# Substitutions in an antibody Fv against a bacterial SprT-like protein

The target was a bacterial SprT-like domain-containing protein: MRDNKWLENLFDEMWEKYFFDVRRANQIEVKFSRKARTRLGSIRMTRDKKKSIILLNGLFRDSLIPTQVVEGVLAHEIVHYAHGFCSPLKRQHRHPHKGGVVKNEMVSRGLEHQYRIEKAWTKDNFVKEVSL

The starting Fv, with VH and VL each numbered sequentially: VH: EVQLVESGGGLVQPGRSLRLSCAASGFTISSDYMNWVRQAPGKGLEWVSGIFPGSGRISYADSVQGRFTISRDNGKNSLYLQMNSLRAEDTALYFCAKESDDMFSIILEVVWGQGTMVTVSS VL: QSELTQPRSVSGSPGQSVTISCTGSSSYNLSRYDIHWYQQHPGKAPKLLISGDDKRPSGVPDRFSGSKSGNTASLTISGLQAEDEADYYCQSFDYRLGKWVFGTGTDVTVL

Co-folded model of the target and the binder:
Amino acid sequence: MRDNKWLENLFDEMWEKYFFDVRRANQIEVKFSRKARTRLGSIRMTRDKKKSIILLNGLFRDSLIPTQVVEGVLAHEIVHYAHGFCSPLKRQHRHPHKGGVVKNEMVSRGLEHQYRIEKAWTKDNFVKEVSL
Amino acid sequence: EVQLVESGGGLVQPGRSLRLSCAASGFTISSDYMNWVRQAPGKGLEWVSGIFPGSGRISYADSVQGRFTISRDNGKNSLYLQMNSLRAEDTALYFCAKESDDMFSIILEVVWGQGTMVTVSS
Amino acid sequence: QSELTQPRSVSGSPGQSVTISCTGSSSYNLSRYDIHWYQQHPGKAPKLLISGDDKRPSGVPDRFSGSKSGNTASLTISGLQAEDEADYYCQSFDYRLGKWVFGTGTDVTVL
């Protein structure tokens, strides 16, 4: 089973490799959540703006789920941070999920493979398994 | 503040139809998981159908697939269950339930209605 | 049949402890799912008693505790009281199918 330390190490590796130009403008905490129903990841900032908290769905503790899926979800949340959503950085987009801005950012940073793997896994495994 | 009120239950003959309503207040119905759960007299809880927040993706229990239709009307802030081809085994108290899916909550947040009784008998 | 199986009934005297098991089927391994527990008195809606295997919501007495190990979740009621006489259900969410899953239910009798 993956733990929060595993996720913290992955987060730091992802940041160093793909987001090295993005300033960490506050403390960033990353951890697993409970096994949420409809969301694979989320980001929130504290009211005083001193901390941003990235949660990944607790289902990703299962090491049988490919690491590249987790990287895709994690990168999505780091892109939000970079775009100033739930972070002290300058907000770049009024609507953080509109116009493919997250996809475009991930592709431009060399994360297209993780984006595609995560989308494929989500389509087949998170809710779509309703149609057996 | 958050409340769910079911209505539309009653006595109906086998083969007939009935429509249940669940009026929501204190929250926007499209923002949460909305579910129907039933309980036959003296029996356990049985999940019937659910509709996801936002997109409105729908799922059904095998026992009602093809006969029941869940829907919501965001303008009326209401959830519905259209029940067709009713059978005696559909006799139950029907609950509407909502579930918030906040990843930052440690505790599951669920609100239940009082239920509306459906009796299918000749 | 049901993905979550519970004993049909358990009983105990006031002040004793009772434990209710919830066991996953061969195709529903509880190590992959959060288990919630509900208490239901006759004619009432279910009330959430334990969330996420072992977490007690505000207002739930500390004599109620939950645990999960392998393919079995357990609800323990210590210091059994007359008001604890009710039906108890374990519940999960199958995120692969998008469905709520209820256990078969357990009738607790206080002797």

All structures and outcomes here were predicted computationally, and none was tested experimentally.

## Round 1: VL D34F

VL D34 in CDR-L1 held target K35 through packing, a salt bridge and a hydrogen bond to its backbone. With phenylalanine there, predicted affinity was far lower than for the starting design, the initial reference. No reliable pose emerged, plausibly because a phenyl ring can supply neither polar interaction.

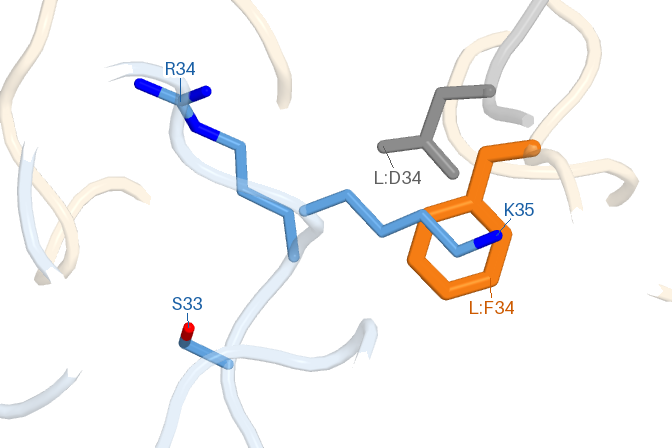
VL D34F near target S33, R34 and K35, with the old side chain gray, the new one orange and target residues blue. Throughout, dashed lines are the polar contacts of just the one model drawn; some don't hold up in repeat predictions, and the text doesn't count them.

## Round 2: VH D102R and VL Y95W

Arginine replaced VH D102, which formed a salt bridge with target R44, and tryptophan replaced VL Y95, which rested against target L59. The pair came out behind in the prediction. VH R102 kept a backbone hydrogen bond to target R34 but lost the bridge, while VL W95 added contacts with target W121 and N125. Charge reversal may have hurt, though either substitution could have been responsible.

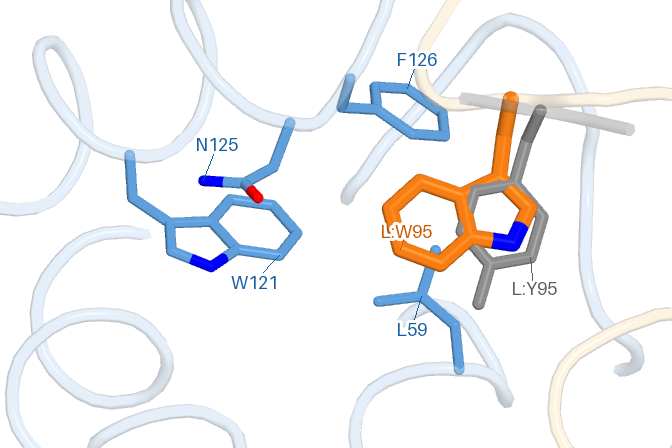
VL Y95W with target L59, W121, N125 and F126.

## Round 3: VL L97K

VL L97 in CDR-L3, which had no stable target contact, became lysine. This was predicted to be neutral, and leucine stayed. The lysine only grazed target V127, suggesting a peripheral position.

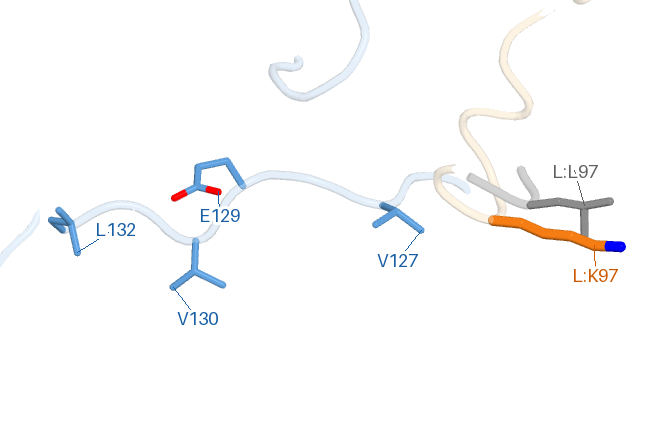
VL L97K with target V127, E129, V130 and L132.

## Round 4: VH F104R and VL Y95P

VH F104 in CDR-H3, lying against target strand residues I43, R44, I53 and L55, became arginine, while VL Y95, beside target L59, became proline. Predicted affinity was lower, and the binding mode became uncertain. Lost aromatic packing at either site could explain it.

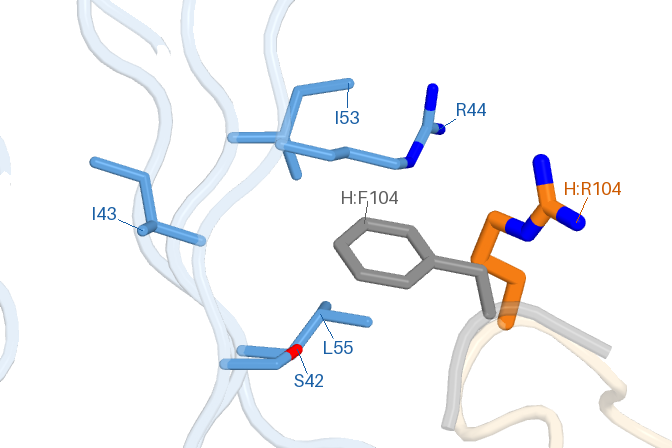
VH F104R with target I43, R44, I53 and L55.

## Round 5: VH E99Y and VL R32K

Tyrosine replaced VH E99 and lysine replaced VL R32, the salt-bridge partners of target R37 and D62, respectively. The variant fell far behind the reference in the prediction and could not be placed reliably. Removing the acid beside target R37 seemed the likelier cause, since lysine preserved the VL charge.

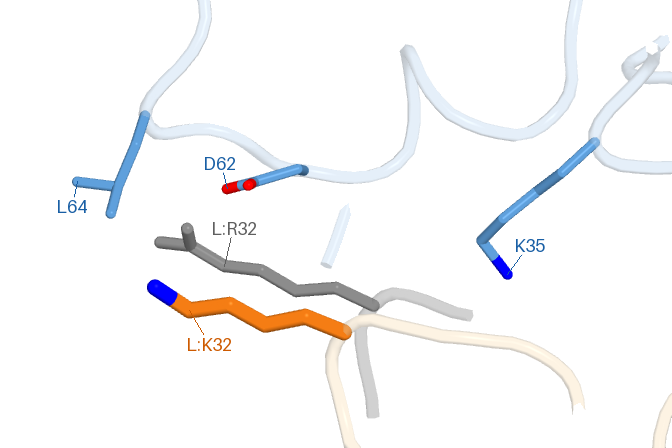
VL R32K overlaid on the reference pose, with target K35, D62 and L64.

## Round 6: VH M103D and VL D34E

VH M103, nestled among target S33, R39, G41, S42, L55, L56 and N57, became aspartate. VL D34, the partner of target K35, became glutamate. Together they were predicted to be strongly deleterious, leaving no dependable pose. Burying a charge in the methionine's place was probably costly, and the longer VL acid may also have fitted poorly.

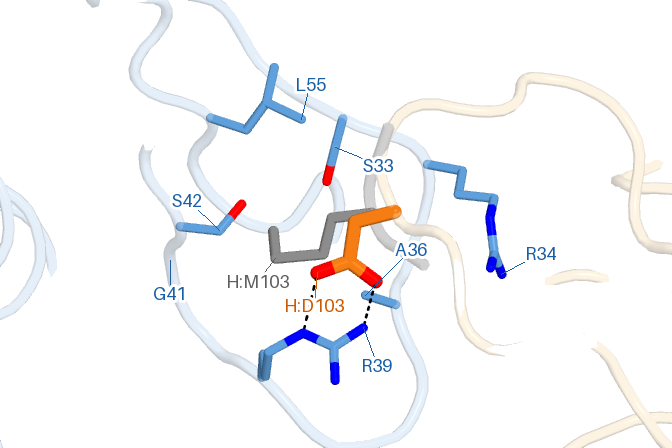
VH M103D with target S33, R39, G41, S42 and L55.

## Round 7: VH M103F

Phenylalanine replaced the same methionine, in its niche by target G41 and L55. Predicted affinity dropped, and the pose was uncertain. Hydrophobicity alone apparently did not suffice: the site may need a slender, flexible chain.

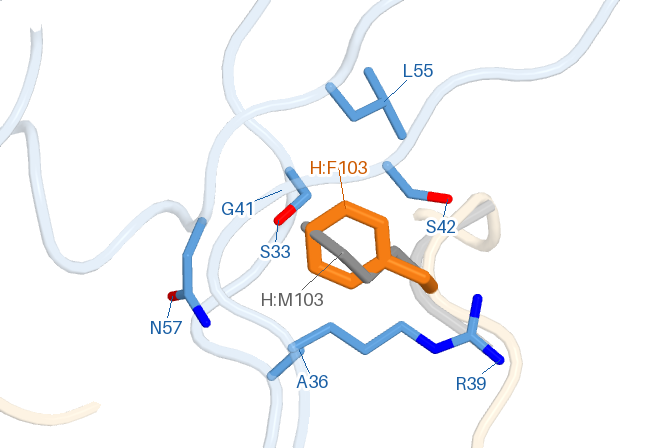
VH M103F with target S33, R39, G41, L55 and N57.

## Round 8: VL L97V

Valine took the place of VL L97, which lacked a lasting target contact. Predicted affinity was essentially unchanged, so the reference stood. Like lysine, valine merely brushed target V127, consistent with a tolerant position.

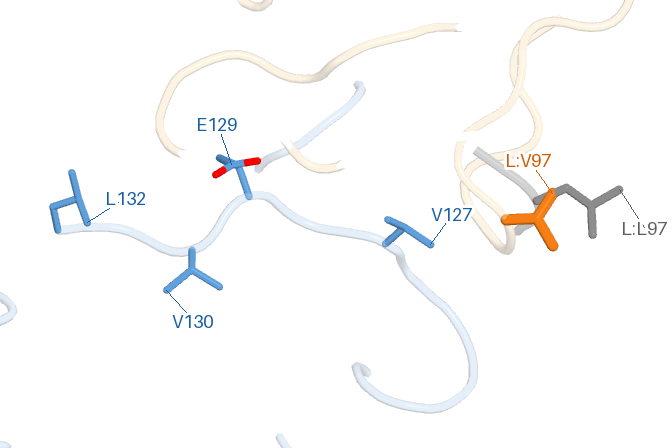
VL L97V with target V127, E129, V130 and L132.

## Round 9: VL Y95R

VL Y95, the CDR-L3 residue against target L59, became arginine. The prediction put this variant far behind, without a trustworthy pose. A positive charge probably suited neither that leucine nor the basic target loop nearby.

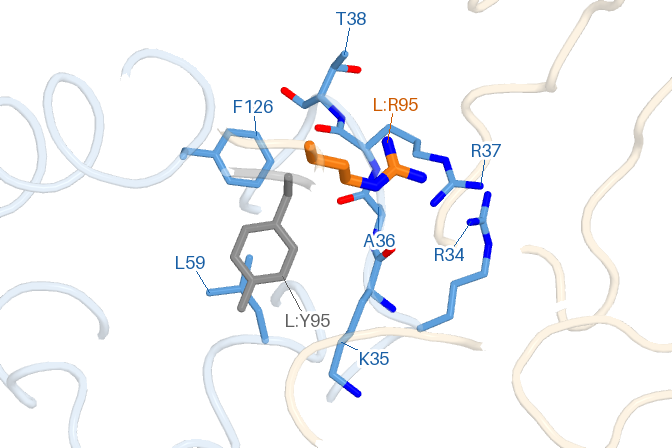
VL Y95R overlaid on the reference pose, with target K35, R37, L59 and F126.

## Round 10: VL D34Q

Glutamine replaced VL D34, the acid paired with target K35. Predicted affinity was much lower, and no convincing complex formed in the model. Glutamine can still hydrogen bond, so aspartate's charge, its short reach or both likely mattered.

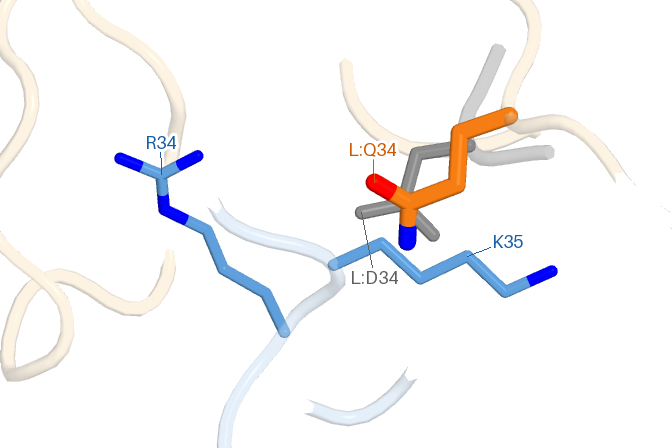
VL D34Q with target R34 and K35.

## Round 11: VL R96K

VL R96 in CDR-L3, which only skimmed target N125, F126 and V127, became lysine. The substitution was predicted to be beneficial and entered the reference.

The lysine packed against target D124. Elsewhere, VL H36 and Q91 gained hydrogen bonds to target R37, and VL Y95 gained one to the backbone of target K35, while VL R32 lost its bridge to target D62. The slimmer side chain may have let CDR-L3 settle closer.

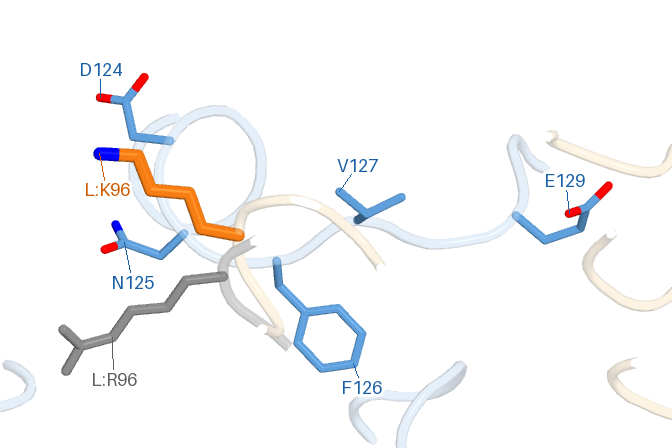
VL R96K with target D124, N125, F126 and V127.

## Round 12: VL Y95W

Tryptophan alone replaced VL Y95, which now packed against target K35, R37, L59 and F126 and hydrogen bonded to the target backbone at K35 and V127. Predicted affinity was lower than for the new reference.

Tryptophan retained target L59, F126 and V127 but lost K35 and R37. The contacts gained by VL H36, Q91 and K96 also vanished, although the VL R32 bridge returned. Tyrosine's size and hydroxyl both seemed to suit this site.

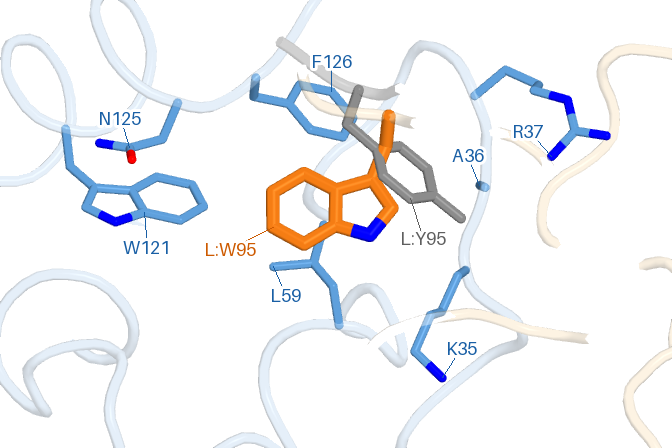
VL Y95W with target K35, R37, L59 and F126.

## Round 13: VL Y95T and VL W100Y

VL Y95, spanning target K35 and F126, became threonine, and VL W100, lightly touching target R37, became tyrosine. This pair was predicted to be highly deleterious. The pose shifted, neither new residue held a stable contact, and packing was lost between VH E99 and target R37 and between VL K96 and target D124. Threonine was perhaps too short, though its effect was not isolated.

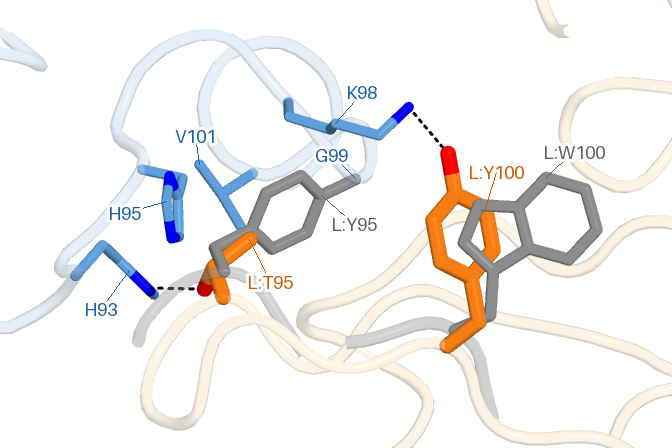
VL Y95T and W100Y, with the old binder overlaid on the new pose, and target H93, H95, K98, G99 and V101.

## Round 14: VH E99D and VL H36Y

Aspartate replaced VH E99, which packed and paired with target R37, and tyrosine replaced VL H36, which hydrogen bonded to that arginine. The variant came out ahead in the prediction, and both substitutions were carried forward.

VH D99 kept the salt bridge, whereas VL Y36 only grazed target R34 and R37. VH L108 gained packing against target R34, and target S42 passed from VH M103 to VH F104. CDR-H3 may have reseated, but the contacts did not clearly explain the gain or assign it to either substitution.

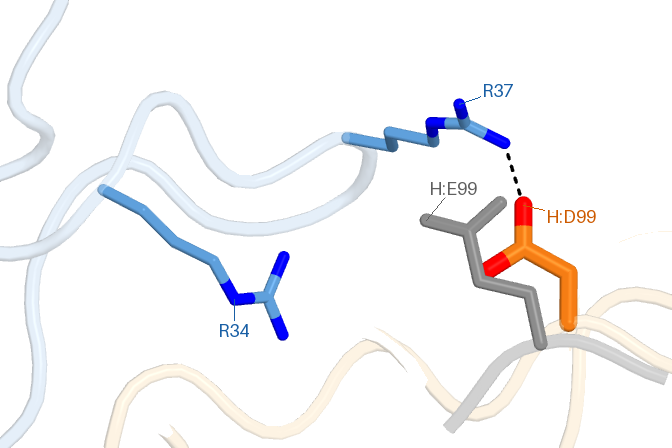
VH E99D with target R34 and R37.

## Round 15: VL F93Y

VL F93 in CDR-L3, lying against target R37, became tyrosine. Predicted affinity was higher, making this the reference. The ring kept its packing and added a hydrogen bond to that arginine's backbone, presumably through the new hydroxyl, which likely accounted for the gain.

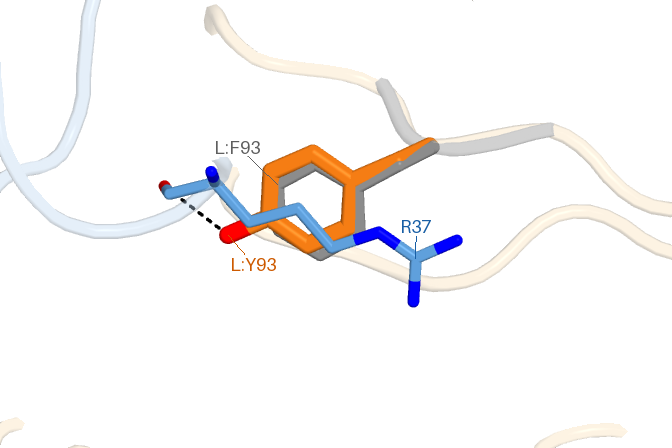
VL F93Y with target R37.

## Round 16: VL R32K

VL R32 in CDR-L1, by now only brushing target K35 and L59, became lysine. The two came out about level in the prediction, and arginine stayed. Lysine made the same faint contacts, suggesting that little depended on the choice.

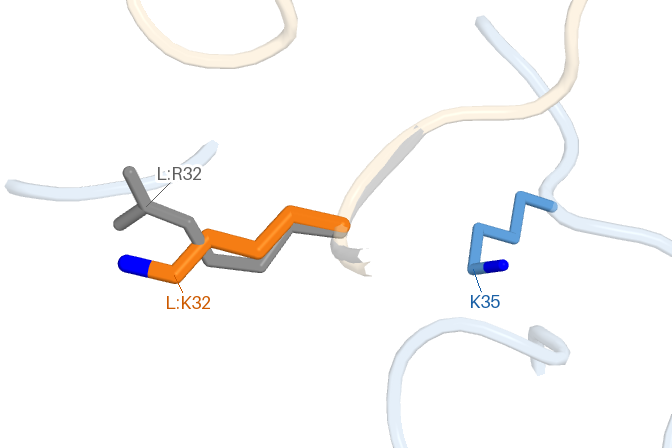
VL R32K with target K35.

## The design with VH E99D and VL H36Y, F93Y and R96K

The round 15 variant ranked best overall, with a confidently modelled interface and far higher predicted affinity than the start: VH: EVQLVESGGGLVQPGRSLRLSCAASGFTISSDYMNWVRQAPGKGLEWVSGIFPGSGRISYADSVQGRFTISRDNGKNSLYLQMNSLRAEDTALYFCAKDSDDMFSIILEVVWGQGTMVTVSS VL: QSELTQPRSVSGSPGQSVTISCTGSSSYNLSRYDIYWYQQHPGKAPKLLISGDDKRPSGVPDRFSGSKSGNTASLTISGLQAEDEADYYCQSYDYKLGKWVFGTGTDVTVL

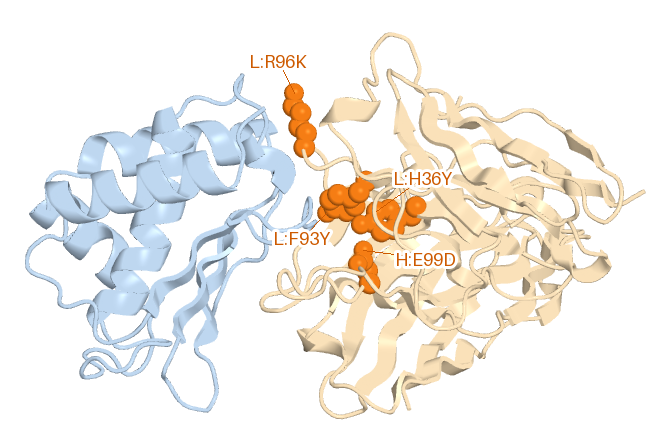
The whole final complex, with the target pale blue, the binder pale orange and side chains differing from the start as orange spheres.

The predictions favored short acids facing the target's basic residues: VL D34 at target K35, VH D99 at target R37, VH D101 at target R34 and VH D102 at target R44. They also favored tyrosines at VL 93 and 95, combining packing with hydrogen bonds to the target backbone, and lysine at VL 96 beside target D124. Flexible VH M103 and aromatic VH F104 supplied hydrophobic packing against the target strands. Support for VH D99, D102 and F104 came from paired substitutions, and for VH D101 from modelled contacts alone.

VL 97 tolerated lysine or valine, and VL 32 tolerated lysine. The predictions argued against removing the charge at VL 34, replacing the tyrosine at VL 95 or putting a rigid ring at VH 103 and, less certainly, against burying charges at VH 103 or 104.